A phenylalanine, the second of an adjacent pair on a β-strand, was the most distinctive residue of the site examined on the small subunit of molybdopterin converting factor from Peptococcaceae. The binder was a 122-residue nanobody.

Target sequence (possibly one domain of the protein): MTVKIQVKFFAQLAIQTGCRSCTLEVPNNFYQAIEVIGARFNLPAKEKLGTYYSILINGKGYSYGLADNYELKDEDTLAFVPILSGG

Starting nanobody: QVQLQESGGGLVQAGGSLRLSCAVSGSILRVDSTDWYRQAPGKQRELVASLIEGTYTLYADSVKGRFTITRDNAKNTVYLQMNSLKPEDTAVYYCHADIPLDDDPSDTEDYWGQGTQVTVSS

In silico complex, binder last:
Amino acid sequence: MTVKIQVKFFAQLAIQTGCRSCTLEVPNNFYQAIEVIGARFNLPAKEKLGTYYSILINGKGYSYGLADNYELKDEDTLAFVPILSGG
Amino acid sequence: QVQLQESGGGLVQAGGSLRLSCAVSGSILRVDSTDWYRQAPGKQRELVASLIEGTYTLYADSVKGRFTITRDNAKNTVYLQMNSLKPEDTAVYYCHADIPLDDDPSDTEDYWGQGTQVTVSS
């Protein structure tokens, strides 16, 4: 089953993907959706989640336990935010 | 029709503080992000802080713990509180915003202010 969601990329992720905001049809399973989005925009594999980027679901931070049970719905928003590292 | 205007820059001694303001004018219902960038002479512009979807904050490691980004929704103004300033913070600071289009929220426009100079002397 697929849903129509909004995907947003912020800061250097917007430059890397060429998309500040895009509407996509993705599987309603969160991890399958992340794999589809990553493949489409050449993002690191989902195992880099928490290392290279974080995801907000409707403005709320992602966690593995919560995301395991979350089913995406039409008009949900996934926001990809970079992890800034250094000193 | 949307305009960003920075203010609050200036000359300050190391260890001092400044608060930058970015006033957003125009009829704005929602802002996807408001960001502060800086550019020192001879260097690339770098992201300093972001306020994403009104709640999620990011900071460059070089300013983390010293700088705080906040928003006053009533004034449509975003602030960057800069504490414990160092000479390496010397730069032109730019306000930037991603604002969704009214007709097509899947599309956004980015807006830049003209910049405000921050100079930190030792």

All structures and changes in binding were predicted by computer, and none was measured experimentally. Residues were numbered sequentially along each chain, without an antibody numbering scheme. Each variant carried one mutation and was compared with the baseline, the best design up to that point. The starting nanobody, which could not be placed on the target with confidence, was the first baseline.

D32N, in the binder's CDR1, was predicted to destabilize the complex. Asparagine kept roughly the shape of aspartate but removed its negative charge. Neither design had a reliable binding mode, so the result could not be traced to a contact.

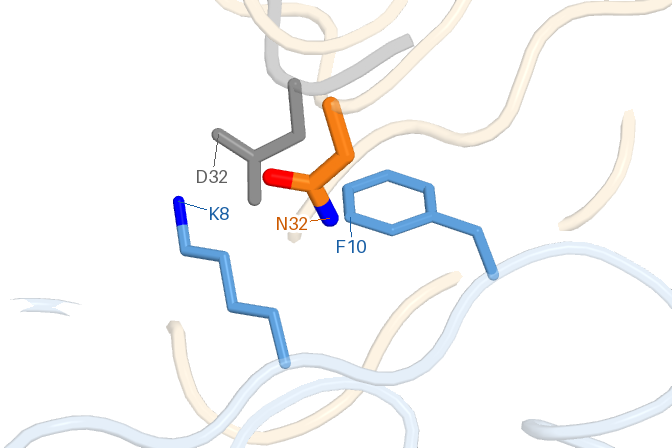
D32N near target K8 and F10, with the old side chain in gray, the new one in orange and target residues in blue. In every panel, a dashed line is a polar contact in that particular model; the text follows the consensus of the predictions, so the two can differ.

With S106T in CDR3, the modelled interaction stayed about the same. Threonine retained the hydroxyl and added a methyl group. The nanobody's position remained uncertain, and the mutation was not kept.

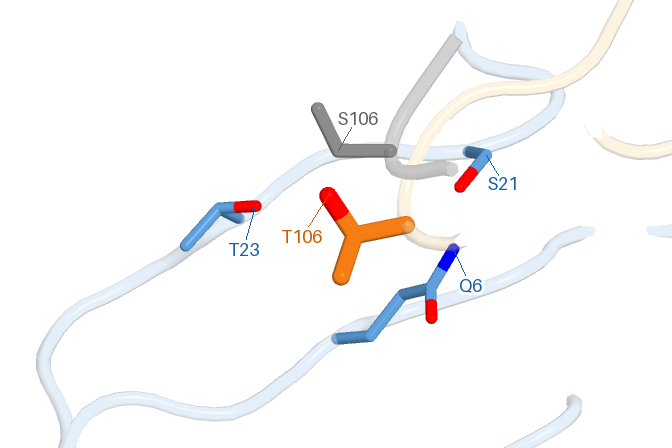
S106T with target Q6, S21 and T23.

L58I, in CDR2, made the modelled interaction stronger. The nanobody now adopted a well-defined position, with its I58 packed against target V81, P82 and L84, a nonpolar stretch running from a strand into a loop. Isoleucine matches leucine in size but branches closer to the backbone, a shape that may have suited this surface better. This variant became the baseline.

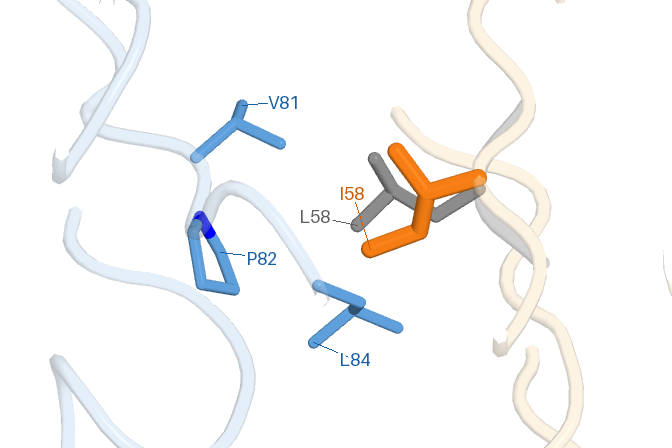
L58I with target V81, P82 and L84.

The CDR2 mutation E53H was predicted to destabilize the complex. In the baseline, binder E53 formed a salt bridge with target K8, whereas the variant had no dependable placement. Histidine, polar and mostly uncharged, presumably offered too little in exchange for that ion pair.

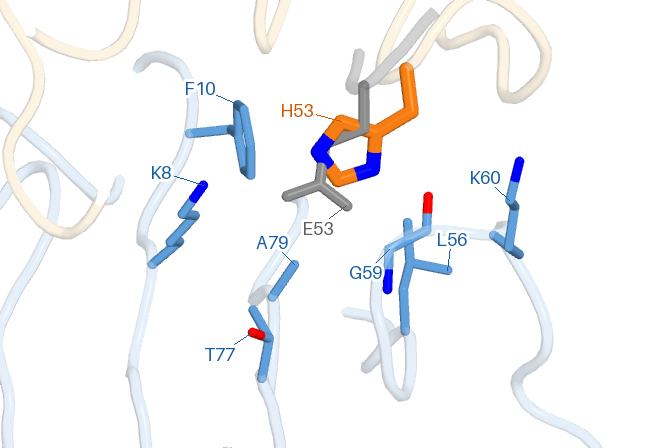
E53H amid target K8, F10, L56, G59 and A79.

E53S made the modelled interaction much weaker, and again the binding mode was unresolved. Serine gave up both the charge that had paired with target K8 and most of the side chain's length, probably leaving little to engage the target.

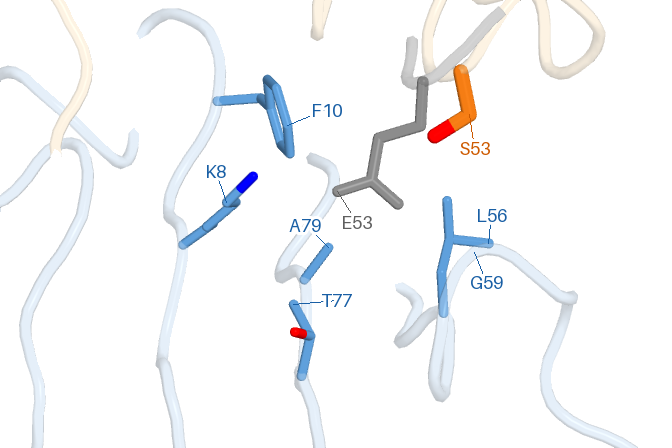
S53 in place of binder E53, with target K8, F10, L56 and A79.

Y56W, also in CDR2, was predicted to destabilize the complex severely. Binder Y56 had rested against target L56 and V81, but the tryptophan variant could not be positioned reliably. Although both side chains are aromatic, the broader indole may have fitted poorly against these aliphatic residues.

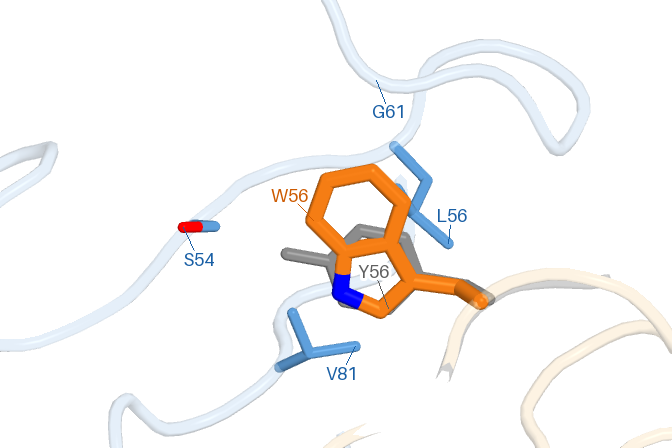
Y56W beside target S54, L56 and V81.

T108E, in CDR3, left the predicted stability essentially unchanged. Binder T108 had only grazed target R20 and S21, while E108 packed against R20 without forming a salt bridge. Elsewhere, binder P105 gained contact with target Q6, and a backbone hydrogen bond to target S21 passed from binder S106 to P105. Binder D32 lost its packing against target F10. These gains and losses apparently cancelled, and the L58I design remained the baseline.

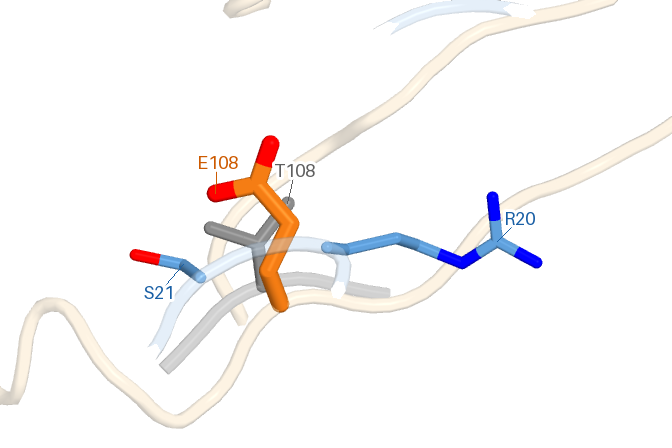
T108E next to target R20 and S21.

After I58A, the modelled interaction was weaker. Where the binder's isoleucine had covered target V81, P82 and L84, alanine offered only a methyl group, and no reliable arrangement was obtained. The patch appeared to need more nonpolar surface than this.

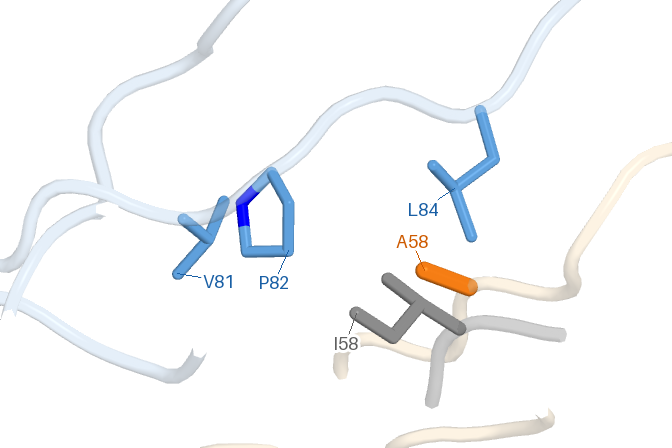
I58A facing target V81, P82 and L84.

I58G was predicted to destabilize the complex greatly, and it too left the nanobody's position undefined. Glycine removed the side chain that had met target V81, P82 and L84 and allowed the backbone more freedom. The decline from isoleucine through alanine to glycine was consistent with a need for hydrophobic packing here.

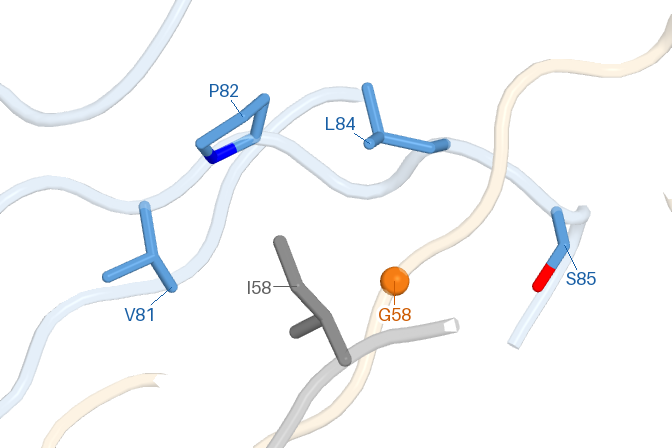
I58G with target V81, P82, L84 and S85.

S33F, in CDR1, weakened the modelled interaction sharply. The small binder S33 had lain against target F10, and the variant had no credible binding mode. Aromatic rings often pack well together, but there was probably no room for another ring at this spot.

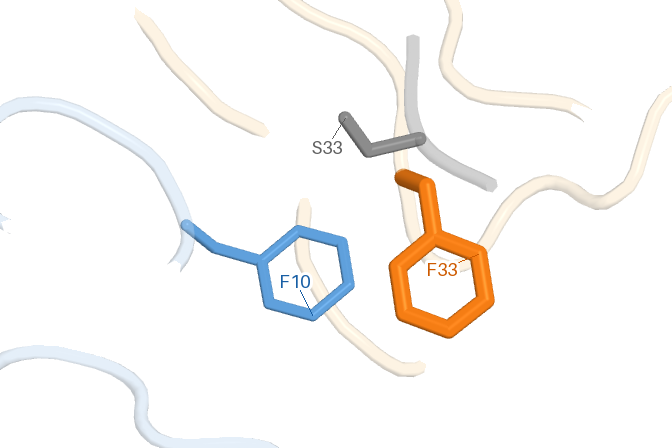
S33F beside target F10.

For S33V, the prediction was a strongly destabilized complex. Valine is only modestly larger than serine, yet the placement that had brought binder S33 against target F10 was no longer supported. Either the branched side chain crowded the ring or the serine hydroxyl mattered in a way the contacts did not reveal.

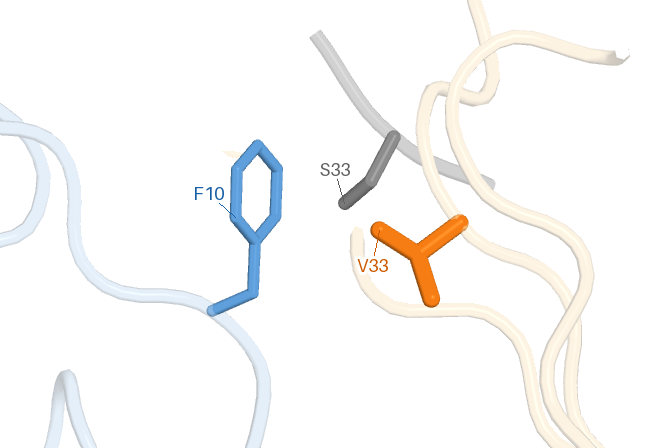
S33V and the ring of target F10.

S33M likewise made the modelled interaction far weaker, with no trustworthy placement. Even a flexible, unbranched side chain did not substitute for serine against target F10. Because phenylalanine, valine and methionine are all larger and less polar than serine, the effects of size and polarity could not be separated.

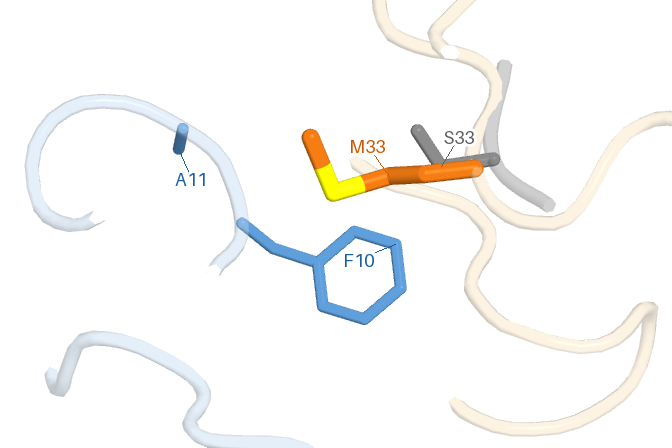
S33M, laid onto the baseline's pose, with target F10 and A11.

Y56G was predicted to destabilize the complex substantially. It deleted the binder ring that had packed on target L56 and V81, and the nanobody's orientation became uncertain. Together with the tryptophan result, this suggested that the position needed a side chain of about tyrosine's size and shape.

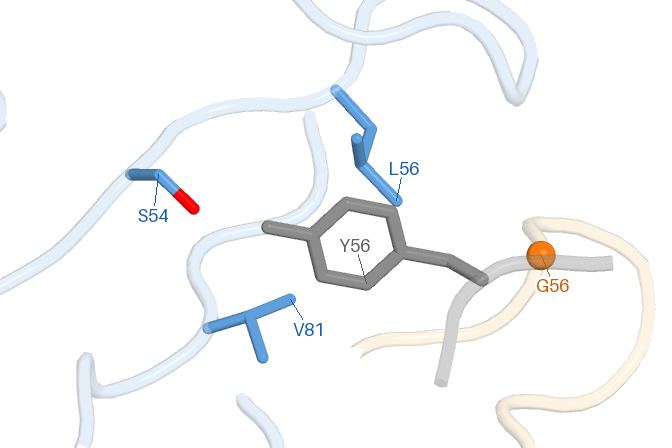
Y56G with target S54, L56 and V81.

With I52L in CDR2, the modelled interaction became much weaker. Binder I52 had contacted both target F10 and V81, linking the aromatic residue to the nonpolar stretch, whereas the leucine variant gave no dependable binding mode. Size and hydrophobicity were preserved, so the branching pattern was the likely cause. As at binder position 58, isoleucine was favored over its isomer.

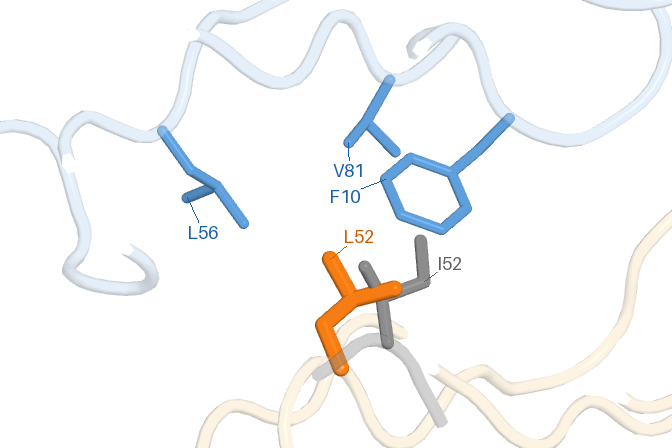
I52L with target F10, L56 and V81.

D32G was predicted to cause a large loss of stability. Binder D32 had packed against target K8 and F10 and formed a salt bridge with the lysine. Glycine could supply neither interaction, and the variant was not placed with confidence. Since the uncharged D32N had also fared worse in the starting design, the carboxylate probably contributed.

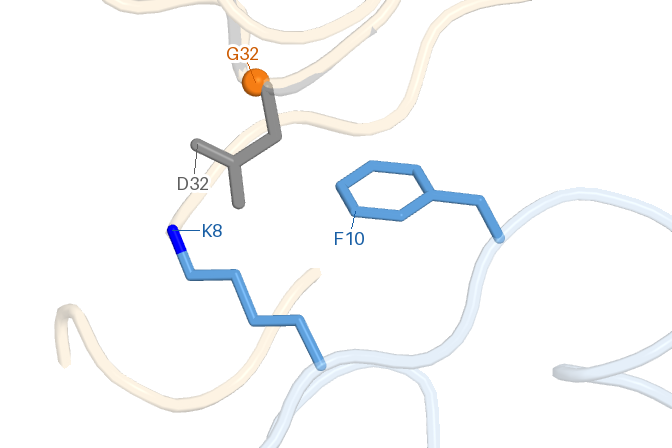
D32G, superimposed on the baseline's pose, with target K8 and F10.

P100I, in CDR3, was predicted to stabilize the complex. Binder P100 had made no consistent contact with the target, and I100 only brushed target K8. Elsewhere, binder E53 gained packing against target F10 and binder P105 against target Q6, while the backbone hydrogen bond to target S21 moved from binder S106 to P105. Releasing the proline's backbone constraint may have let the loop settle differently. However, the same P105 contacts had appeared with T108E without a net benefit, so they did not explain the gain alone. L58I/P100I became the baseline.

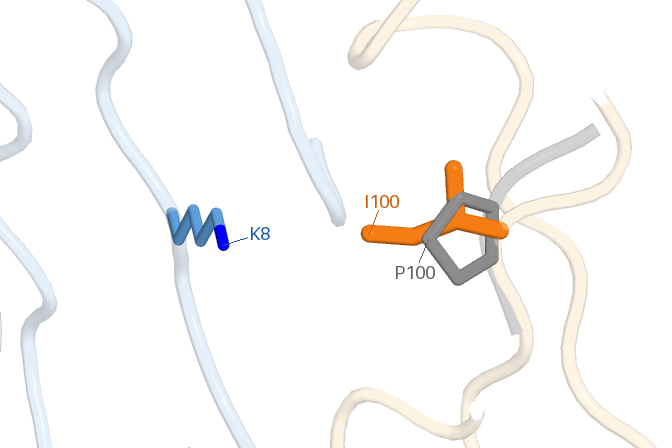
P100I near target K8.

The CDR3 mutation D98E made the modelled interaction far weaker. Like the aspartate, binder E98 packed against target R20 and formed a salt bridge with it, and the only contact lost was a hydrogen bond between binder S106 and target Q6. The extra methylene may have displaced the loop, but the contacts did not account well for so large an effect.

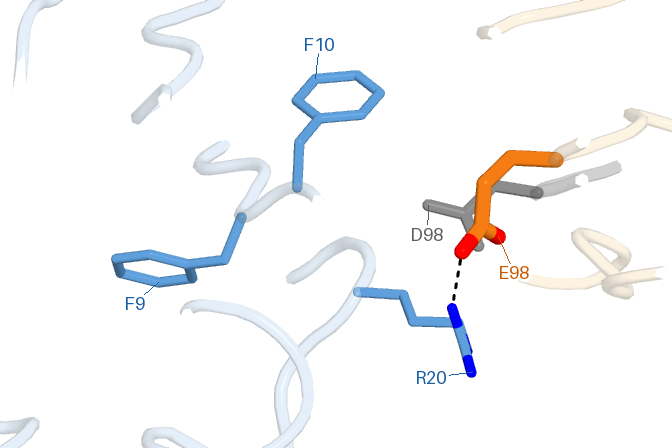
D98E with target F9, F10 and R20.

E53F was predicted to stabilize the complex. Binder E53 had formed a salt bridge with target K8 and packed on target F10. Binder F53 gave up the ion pair but packed against target K8, F10, L56, G59 and A79. Its ring could cover these nonpolar surfaces, including the hydrocarbon part of the lysine, which plausibly outweighed the lost charge. Histidine and serine, tested before P100I was present, were smaller and more polar and presumably could not compensate in this way. The mutation was kept.

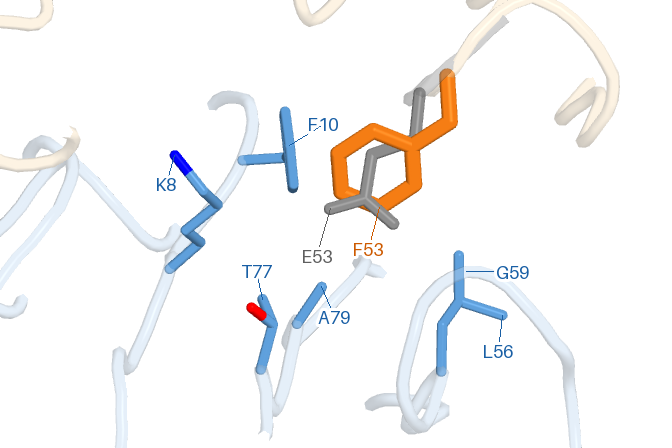
E53F amid target K8, F10, L56, G59 and A79.

The best design overall was E53F/L58I/P100I. Its modelled interaction was far stronger than that of the starting nanobody, although the predicted interface was only moderately confident.

Final nanobody: QVQLQESGGGLVQAGGSLRLSCAVSGSILRVDSTDWYRQAPGKQRELVASLIFGTYTIYADSVKGRFTITRDNAKNTVYLQMNSLKPEDTAVYYCHADIILDDDPSDTEDYWGQGTQVTVSS

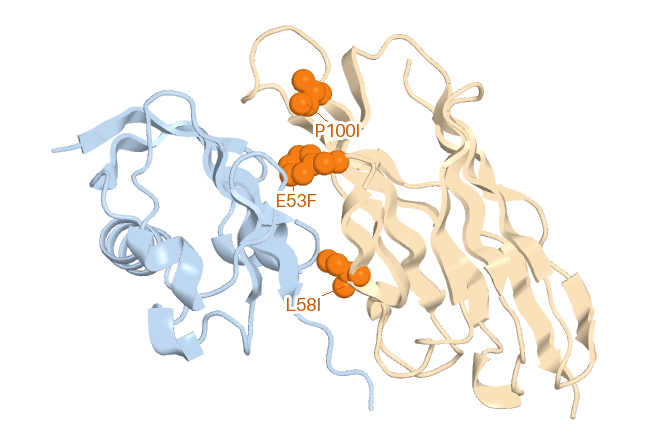
The final complex, with the target in pale blue, the binder in pale orange and the side chains that differ from the start as orange spheres.

Overall, the predictions favored closely fitted hydrophobic packing from CDR2 across target F10, L56, V81, P82 and L84. Binder positions 52 and 58 were best served by isoleucine, position 56 by tyrosine, and position 53 by phenylalanine, whose ring also reached target K8, G59 and A79. In CDR1, serine was preferred at position 33, against target F10, and aspartate at position 32, paired with target K8.

In CDR3, the predictions favored the short carboxylate of D98 opposite target R20, and isoleucine over proline at position 100. Binder positions 106 and 108 each tolerated the substitution tried. Binder D110 also formed a salt bridge with target R20, binder P105 contacted target Q6 and S21, and framework residues L47 and D61 lay against the target loop from L84 to G86, but their importance was not tested.

The changes that the predictions disfavored were larger nonpolar residues at binder position 33, truncation at 56 or 58, tryptophan at 56, histidine or serine at 53, and removal of the charge at 32. Even I52L and D98E carried large predicted penalties, suggesting that this target called for the right side-chain shape and length as well as the right chemical class.